Q: The target is the protein with UniProt accession O13800: MNQVTQFSGNSANLMLYWILKSYYSRFDRIMWIDTLGTFNPAALPLPCLEKTMLVRSFDAQGLKDAVDELESNLKSSEDQAYALCIDSFSNPIGLLMAQGNISFAHAFMMTLGRKCRILTRKFRLAVYLSTSLVYIKQLHLSKPALGNSWPFCLDHSYILEDQQHNKCLVHCNQSRKDLLGCSQLFLLLKGSFTHEYLTIDFYNGTPVSVSSKLHVSPSLYHSSTLNSPS

The starting nanobody is: DVQLVESGGGLVQPGGSLRLSCAASGRTFSSYAVGWFRQAPGKEREFIGAISGSGGSTYYAISEWGRFTISRDNSKNTLYLQMNSLRPEDTAVYYCAAKEYFTAVSYSDYDYWGQGTLVTVSS

The two are predicted to dock like this:
Amino acid sequence: MNQVTQFSGNSANLMLYWILKSYYSRFDRIMWIDTLGTFNPAALPLPCLEKTMLVRSFDAQGLKDAVDELESNLKSSEDQAYALCIDSFSNPIGLLMAQGNISFAHAFMMTLGRKCRILTRKFRLAVYLSTSLVYIKQLHLSKPALGNSWPFCLDHSYILEDQQHNKCLVHCNQSRKDLLGCSQLFLLLKGSFTHEYLTIDFYNGTPVSVSSKLHVSPSLYHSSTLNSPS
Amino acid sequence: DVQLVESGGGLVQPGGSLRLSCAASGRTFSSYAVGWFRQAPGKEREFIGAISGSGGSTYYAISEWGRFTISRDNSKNTLYLQMNSLRPEDTAVYYCAAKEYFTAVSYSDYDYWGQGTLVTVSS
Repeated sequence: MNQVTQFSGNSANLMLYWILKSYYSRFDRIMWIDTLGTFNPAALPLPCLEKTMLVRSFDAQGLKDAVDELESNLKSSEDQAYALCIDSFSNPIGLLMAQGNISFAHAFMMTLGRKCRILTRKFRLAVYLSTSLVYIKQLHLSKPALGNSWPFCLDHSYILEDQQHNKCLVHCNQSRKDLLGCSQLFLLLKGSFTHEYLTIDFYNGTPVSVSSKLHVSPSLYHSSTLNSPS
Repeated sequence: DVQLVESGGGLVQPGGSLRLSCAASGRTFSSYAVGWFRQAPGKEREFIGAISGSGGSTYYAISEWGRFTISRDNSKNTLYLQMNSLRPEDTAVYYCAAKEYFTAVSYSDYDYWGQGTLVTVSS
């Protein structure tokens, strides 16, 4: 809670649903910003839906207006815990970039990202974002969209790689913007994430340890970023 | 000063559809969030959904998702509520309401109200 967390990849929205399904009892209110028109209420239990305000915002200005609305709500209810989910953050920004003024689109994106992070520091707010991946042909790799400056707005970034047979590998990319990443492994069962959060740590691309509250086979990996006792 | 007029209510069979209109005069939508509420007999006014002052975002009570859609026509300064798959429980007086810029779920935060339009869902 009180952090900005990004999930990138084709299954990123499933992670947002999993987080809410797992943790909605920790929040008094939830705002879901749907920028793609793809929100699926069947993915969430009814008690979660009853706390959820669905917002549809199909361009960058709509996304900004929704965040400004959230700020107004937070100021009037400072004792309440909120979750903000944005599925997807990258789509409205990508549309703005396609209009040709890349410098303006990047400044808009960074301003909005910094606002989200400031709000998580001022209020009881957790922010979860989905973004797309961009394929880099020269490296045969995919990385999160929105460029090299965007991670400075994030506390955590995870990359989701869909695997065969109902699996999804989740790489924890960063808990500090310019240093080491960490990775996490989740299992995707029957089109949804049904297992508790796993923490996996990588050292030079080699898994070194795994911790789990849930028995999952065959995953065995570790992350160093989630050792807080509270 | 904003004046709001609802229209489009009436009698409809269960499973049917109905489109309500809220015409605003005086100021443009860019200054006011405009929302839809309903009130069944003996109950408090219930938030259905709203559109922001800029018109860039629409907001829905999630319990109505999939059946009701809010849209606008900026050339006519009119907000619409499309209601599908209507049930007898949807029988109520439907109101539109306005407040400055940001939406709210509480009816007490809205400053301007229309007269209401009755929707009856019955065989």

A: All structures and binding effects discussed here are computed predictions, not measurements.

Q: The first trial is G56N+T58E+I62V. In CDR2, Gly56 only brushes the target, and Thr58 pairs backbones with target Arg56. Framework Ile62 rests against target Phe39, Leu49 and Leu54. What happens?

A: Predicted binding is greatly improved, and this becomes the reference. Asn56 and Val62 form backbone hydrogen bonds with target Phe58 and Thr52, respectively, while Glu58 adds a salt bridge to target Arg56. Longer pairing along the target's strand may help, though no swap can be credited individually.

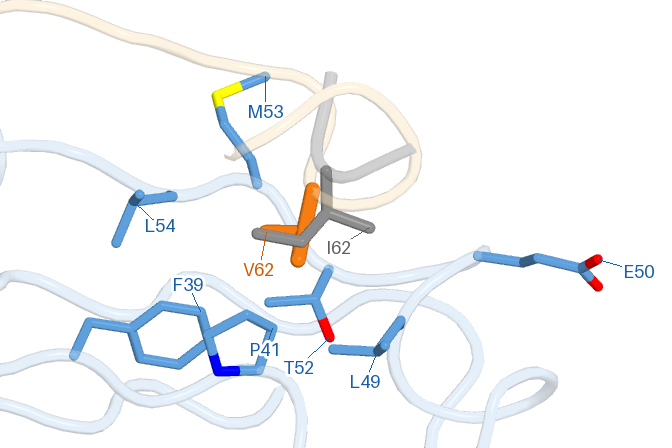
I62V is shown near target Phe39, Leu49, Thr52 and Leu54, with the old side chain gray, the new one orange and target residues blue. In every panel, a dashed line is a polar contact in that particular model; only those that persist from model to model count as bonds in the text.

Q: What about S57T+Y59F+F102T? In CDR2, Ser57 hydrogen-bonds to target Ser57 and Gly62, and Tyr59 lies against target Met53, Val55, Ala66 and Glu69. Phe102 in CDR3 now has no lasting contact.

A: The modelled interface improves slightly, and all three are kept. Thr57 hydrogen-bonds to target Asp65, Phe59 keeps the same neighbours, and Thr102 stays free, while Asn56 loses its backbone bond. The largely nonpolar patch under binder position 59 apparently needs no hydroxyl.

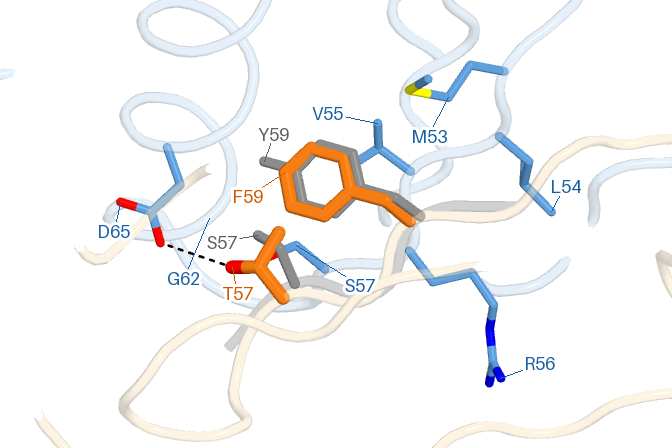
Y59F and S57T appear with target Met53, Val55, Gly62 and Asp65.

Q: How does W65Y+T103K fare? Framework Trp65 touches target Pro41, Leu54 and Arg56, while Thr103 in CDR3 grazes target Asp65, Asp68 and Glu69.

A: The pair is predicted to be tolerated, and the reference stands. Tyr65 meets target Pro41 and Leu46, and binder Glu58 loses its salt bridge. Lys103 finds no stable partner, so nearby acids do not seem to guarantee an ion pair.

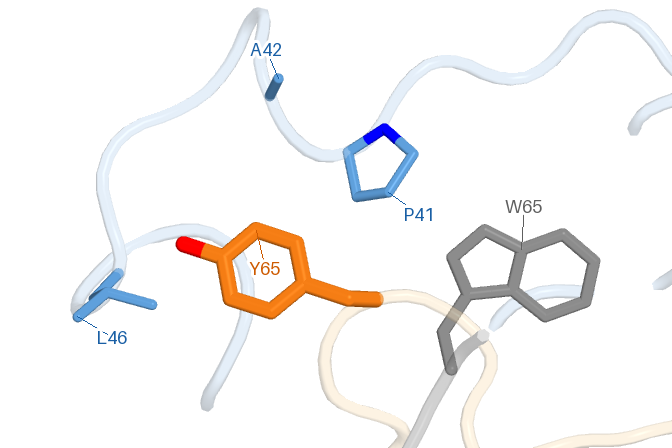
W65Y is shown by target Pro41, Ala42 and Leu46, with the old binder laid onto the new pose.

Q: And S52T+A104L+V105M? Ser52 in CDR2 skims target Asp65. In CDR3, Ala104 skims target Glu69, which Val105 touches and hydrogen-bonds through its backbone.

A: Predicted binding is unchanged, so these are set aside. Thr52 stays peripheral, Leu104 adds packing and a backbone bond to target Glu69, and Met105 reaches target Met53. The contacts do not explain the lack of gain.

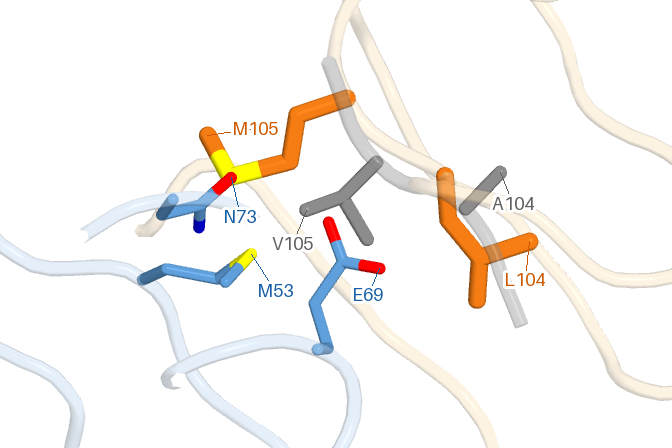
V105M and A104L are drawn with target Met53, Glu69 and Asn73.

Q: What does F59L do? It removes the CDR2 ring lying on target Met53, Val55, Ala66 and Glu69.

A: It is predicted to be tolerated, but is not adopted. Of those partners, Leu59 keeps only Met53. Binder Asn56 regains its backbone bond to target Phe58, so adjustments elsewhere may offset the smaller side chain.

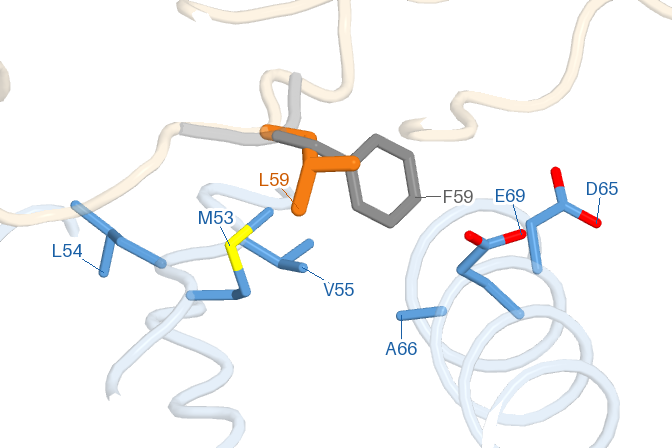
F59L is shown among target Met53, Val55, Ala66 and Glu69.

Q: What about V62L in the framework? Val62 pairs backbones with target Thr52 and also nestles against target Phe39, Leu49, Met53 and Leu54.

A: The design is about as likely to bind, by the model, and valine stays. Leucine retains the backbone bond and most of the packing, suggesting that this hydrophobic patch accepts aliphatic side chains of different sizes.

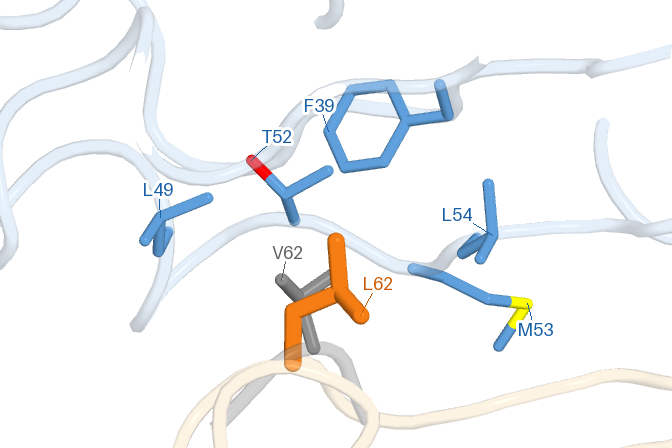
V62L appears beside target Phe39, Leu49, Thr52, Met53 and Leu54.

Q: How does V105L+S106F turn out in CDR3? Val105 has its packing and backbone bond to target Glu69, and Ser106 lightly contacts target Glu69 and Asn73.

A: Predicted binding is reduced, and the pair is dropped. Leu105 spreads onto target Met31, Met53 and Asn73, and Phe106 meets target Arg29, Asn73 and Tyr82. However, binder Thr57 loses its bond to target Asp65, and binder Phe59 and Val62 lose some packing. These particular side chains may settle in at the expense of the central interface.

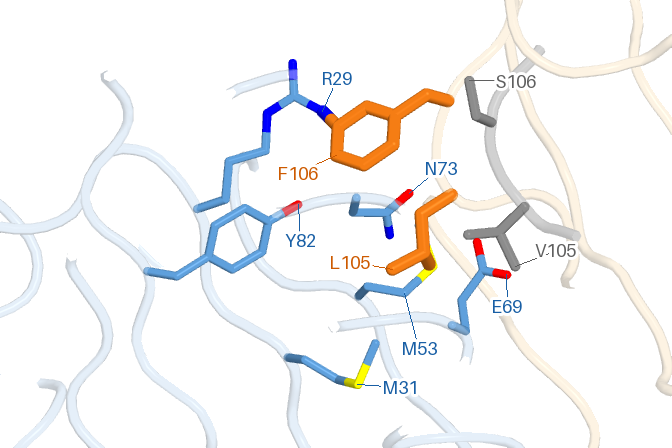
V105L and S106F are shown with target Arg29, Met31, Met53, Glu69, Asn73 and Tyr82.

Q: What comes of S52T+W65Y+T103R+A104L+S108E? Framework Trp65 lies on target Pro41, Leu54 and Arg56. Binder Ser52, Thr103 and Ala104 only graze the target's acidic helix, and Ser108 in CDR3 has no regular partner.

A: The set is predicted to be slightly advantageous and becomes the reference. Tyr65 contacts target Phe39, Leu54 and Arg56, and the backbones of Arg103 and Leu104 bond to target Glu69. Thr52 and Glu108 add no contacts. Firmer CDR3 anchoring or the tyrosine's fit could be responsible, but this trial cannot separate them.

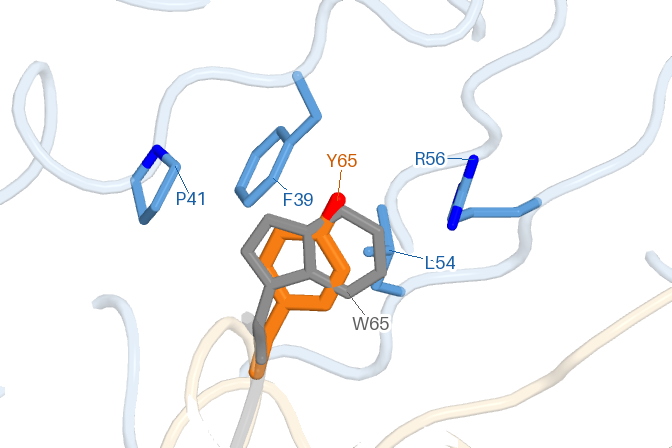
W65Y is drawn with target Phe39, Pro41, Leu54 and Arg56.

Q: And E58V+L104Y? Binder Glu58 has a backbone bond and a salt bridge to target Arg56, while binder Leu104 touches and bonds to target Glu69.

A: Predicted binding is unchanged, and neither swap is kept. Val58 gives up the salt bridge but preserves the backbone bond, and Tyr104 makes the same contacts as leucine. Main-chain interactions probably matter most at both positions.

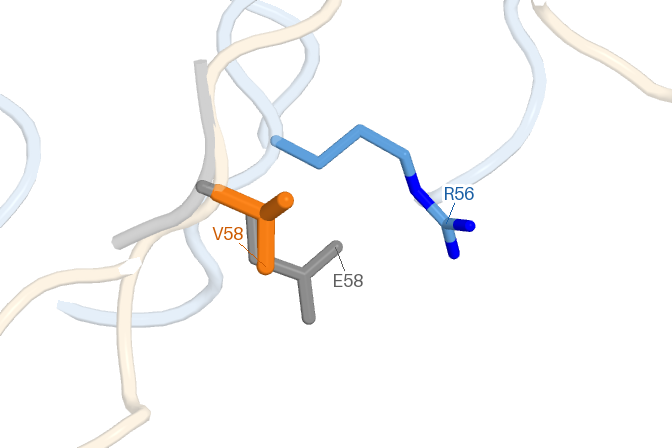
E58V is shown next to target Arg56.

Q: What about G53S, at a CDR2 glycine with no persistent target contact?

A: The modelled interface holds steady, and glycine stays. Serine does not engage the target either, which likely explains the indifference.

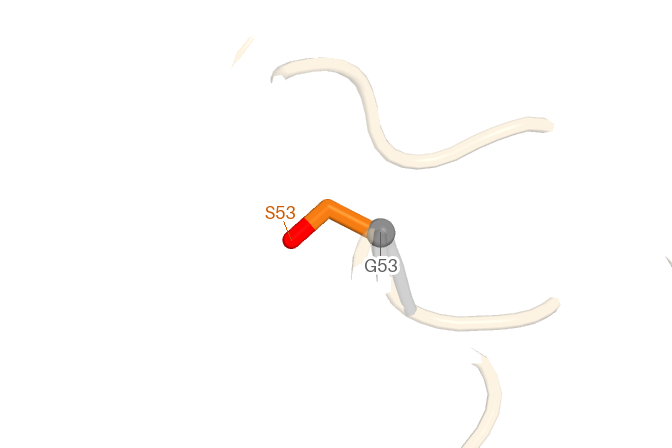
G53S is shown with no target residue close enough to draw.

Q: What does V105M do alone? Binder Val105 currently touches target Met53 and Glu69, with a backbone bond to the latter.

A: It is predicted to be tolerated, leaving the reference as it is. Met105 reproduces those contacts, so its extra length seems to offer little by itself.

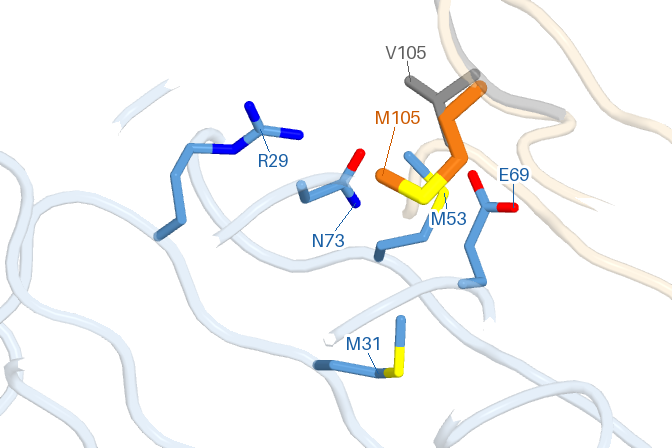
V105M appears with target Arg29, Met31, Met53, Glu69 and Asn73.

Q: And V105M+S106Y? Binder Val105 starts with those same contacts, and neighbouring Ser106 has no firm ones.

A: This design is slightly more likely to bind, by the model, and becomes the reference. Met105 leaves target Glu69 and lies against target Arg29 and Met53. Tyr106 hydrogen-bonds to that arginine, and binder Arg103 bonds to target Ser76. Since methionine alone is neutral, tyrosine probably supplies the gain, perhaps jointly with it. Its hydroxyl offers a bond that the earlier Phe106 cannot, although other residues also differ between those designs.

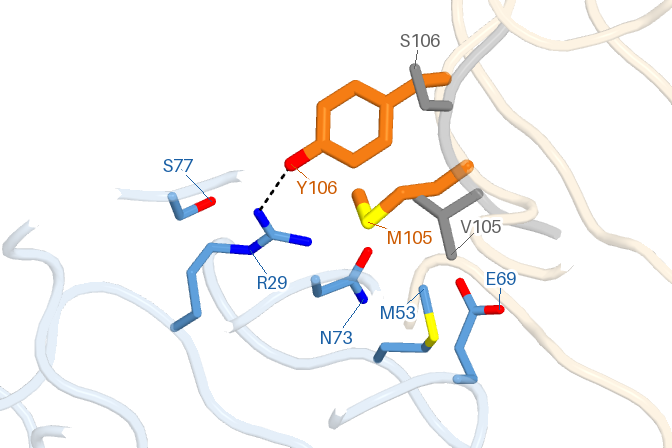
V105M and S106Y are shown near target Arg29, Met53, Glu69 and Asn73.

Q: E58R reverses the charge of the CDR2 residue that salt-bridges and pairs backbones with target Arg56. What follows?

A: Predicted binding is unchanged, and Glu58 is retained. Arg58 loses the salt bridge but keeps the backbone bond. With acidic, nonpolar and basic residues all accepted, the bridge appears dispensable.

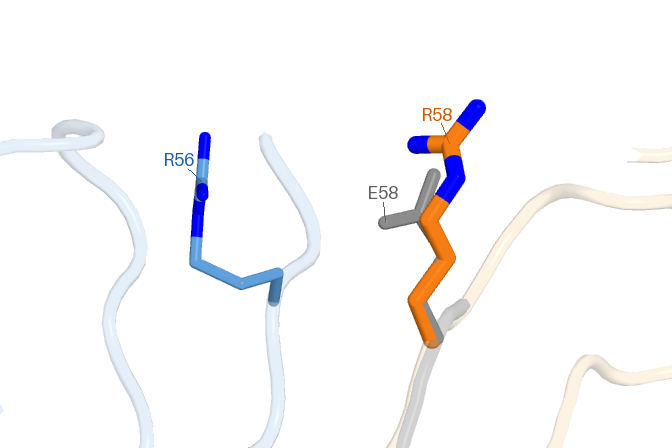
E58R is drawn beside target Arg56.

Q: What about Y65W, which restores the original framework residue? Tyr65 now rests on target Phe39, Pro41, Leu54 and Arg56.

A: The modelled interface deteriorates, so tyrosine stays. Trp65 keeps target Phe39 and Pro41 but trades Leu54 and Arg56 for Leu49. The binder also loses Glu58's salt bridge and Arg103's backbone bond. The larger ring may shift how the binder sits. This preference could depend on context, since the earlier W65Y+T103K brings no gain.

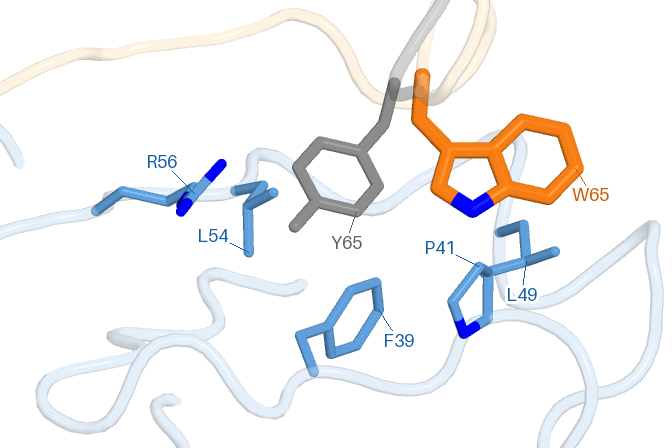
Y65W appears among target Phe39, Pro41, Leu49, Leu54 and Arg56.

Q: Which design is best overall?

A: It carries S52T+G56N+S57T+T58E+Y59F+I62V+W65Y+F102T+T103R+A104L+V105M+S106Y+S108E. Its predicted binding is greatly improved over the start, and its interface is modelled with confidence.

Its sequence is: DVQLVESGGGLVQPGGSLRLSCAASGRTFSSYAVGWFRQAPGKEREFIGAITGSGNTEFYAVSEYGRFTISRDNSKNTLYLQMNSLRPEDTAVYYCAAKEYTRLMYYEDYDYWGQGTLVTVSS

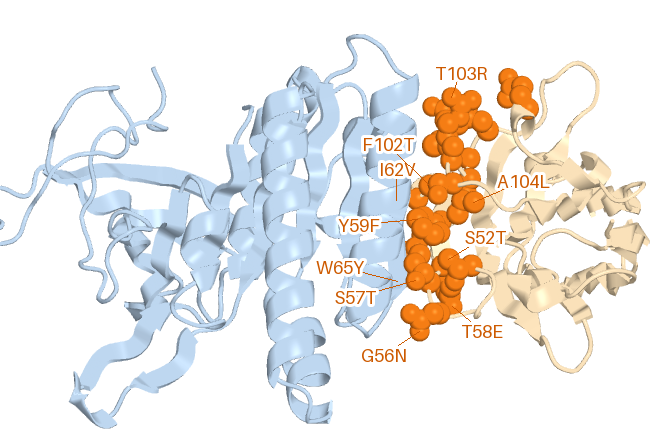
The whole final complex is shown with the target pale blue, the binder pale orange and side chains that differ from the start as orange spheres.

Q: What does this target want from a binder?

A: The predictions favor backbone pairing of binder positions 58, 60 and 62 with the target strand at Arg56, Leu54 and Thr52. Beside it, they favor an aliphatic residue such as valine or leucine at 62 and, in the final setting, tyrosine at 65, covering the hydrophobic patch around target Phe39 and Leu54. Binder position 59 accepts phenylalanine or leucine against target Met53, while small polar residues at 56 and 57 supply hydrogen bonds.

In CDR3, the favored arrangement has the backbones of 103 and 104 bonding to target Glu69, with Met105 and Tyr106 engaging target Arg29. The predictions argue against combining Leu105 with Phe106 or returning Trp65 to the final binder. They give little reason to pursue charge at binder position 58, or to assume that extra contacts alone make a better design.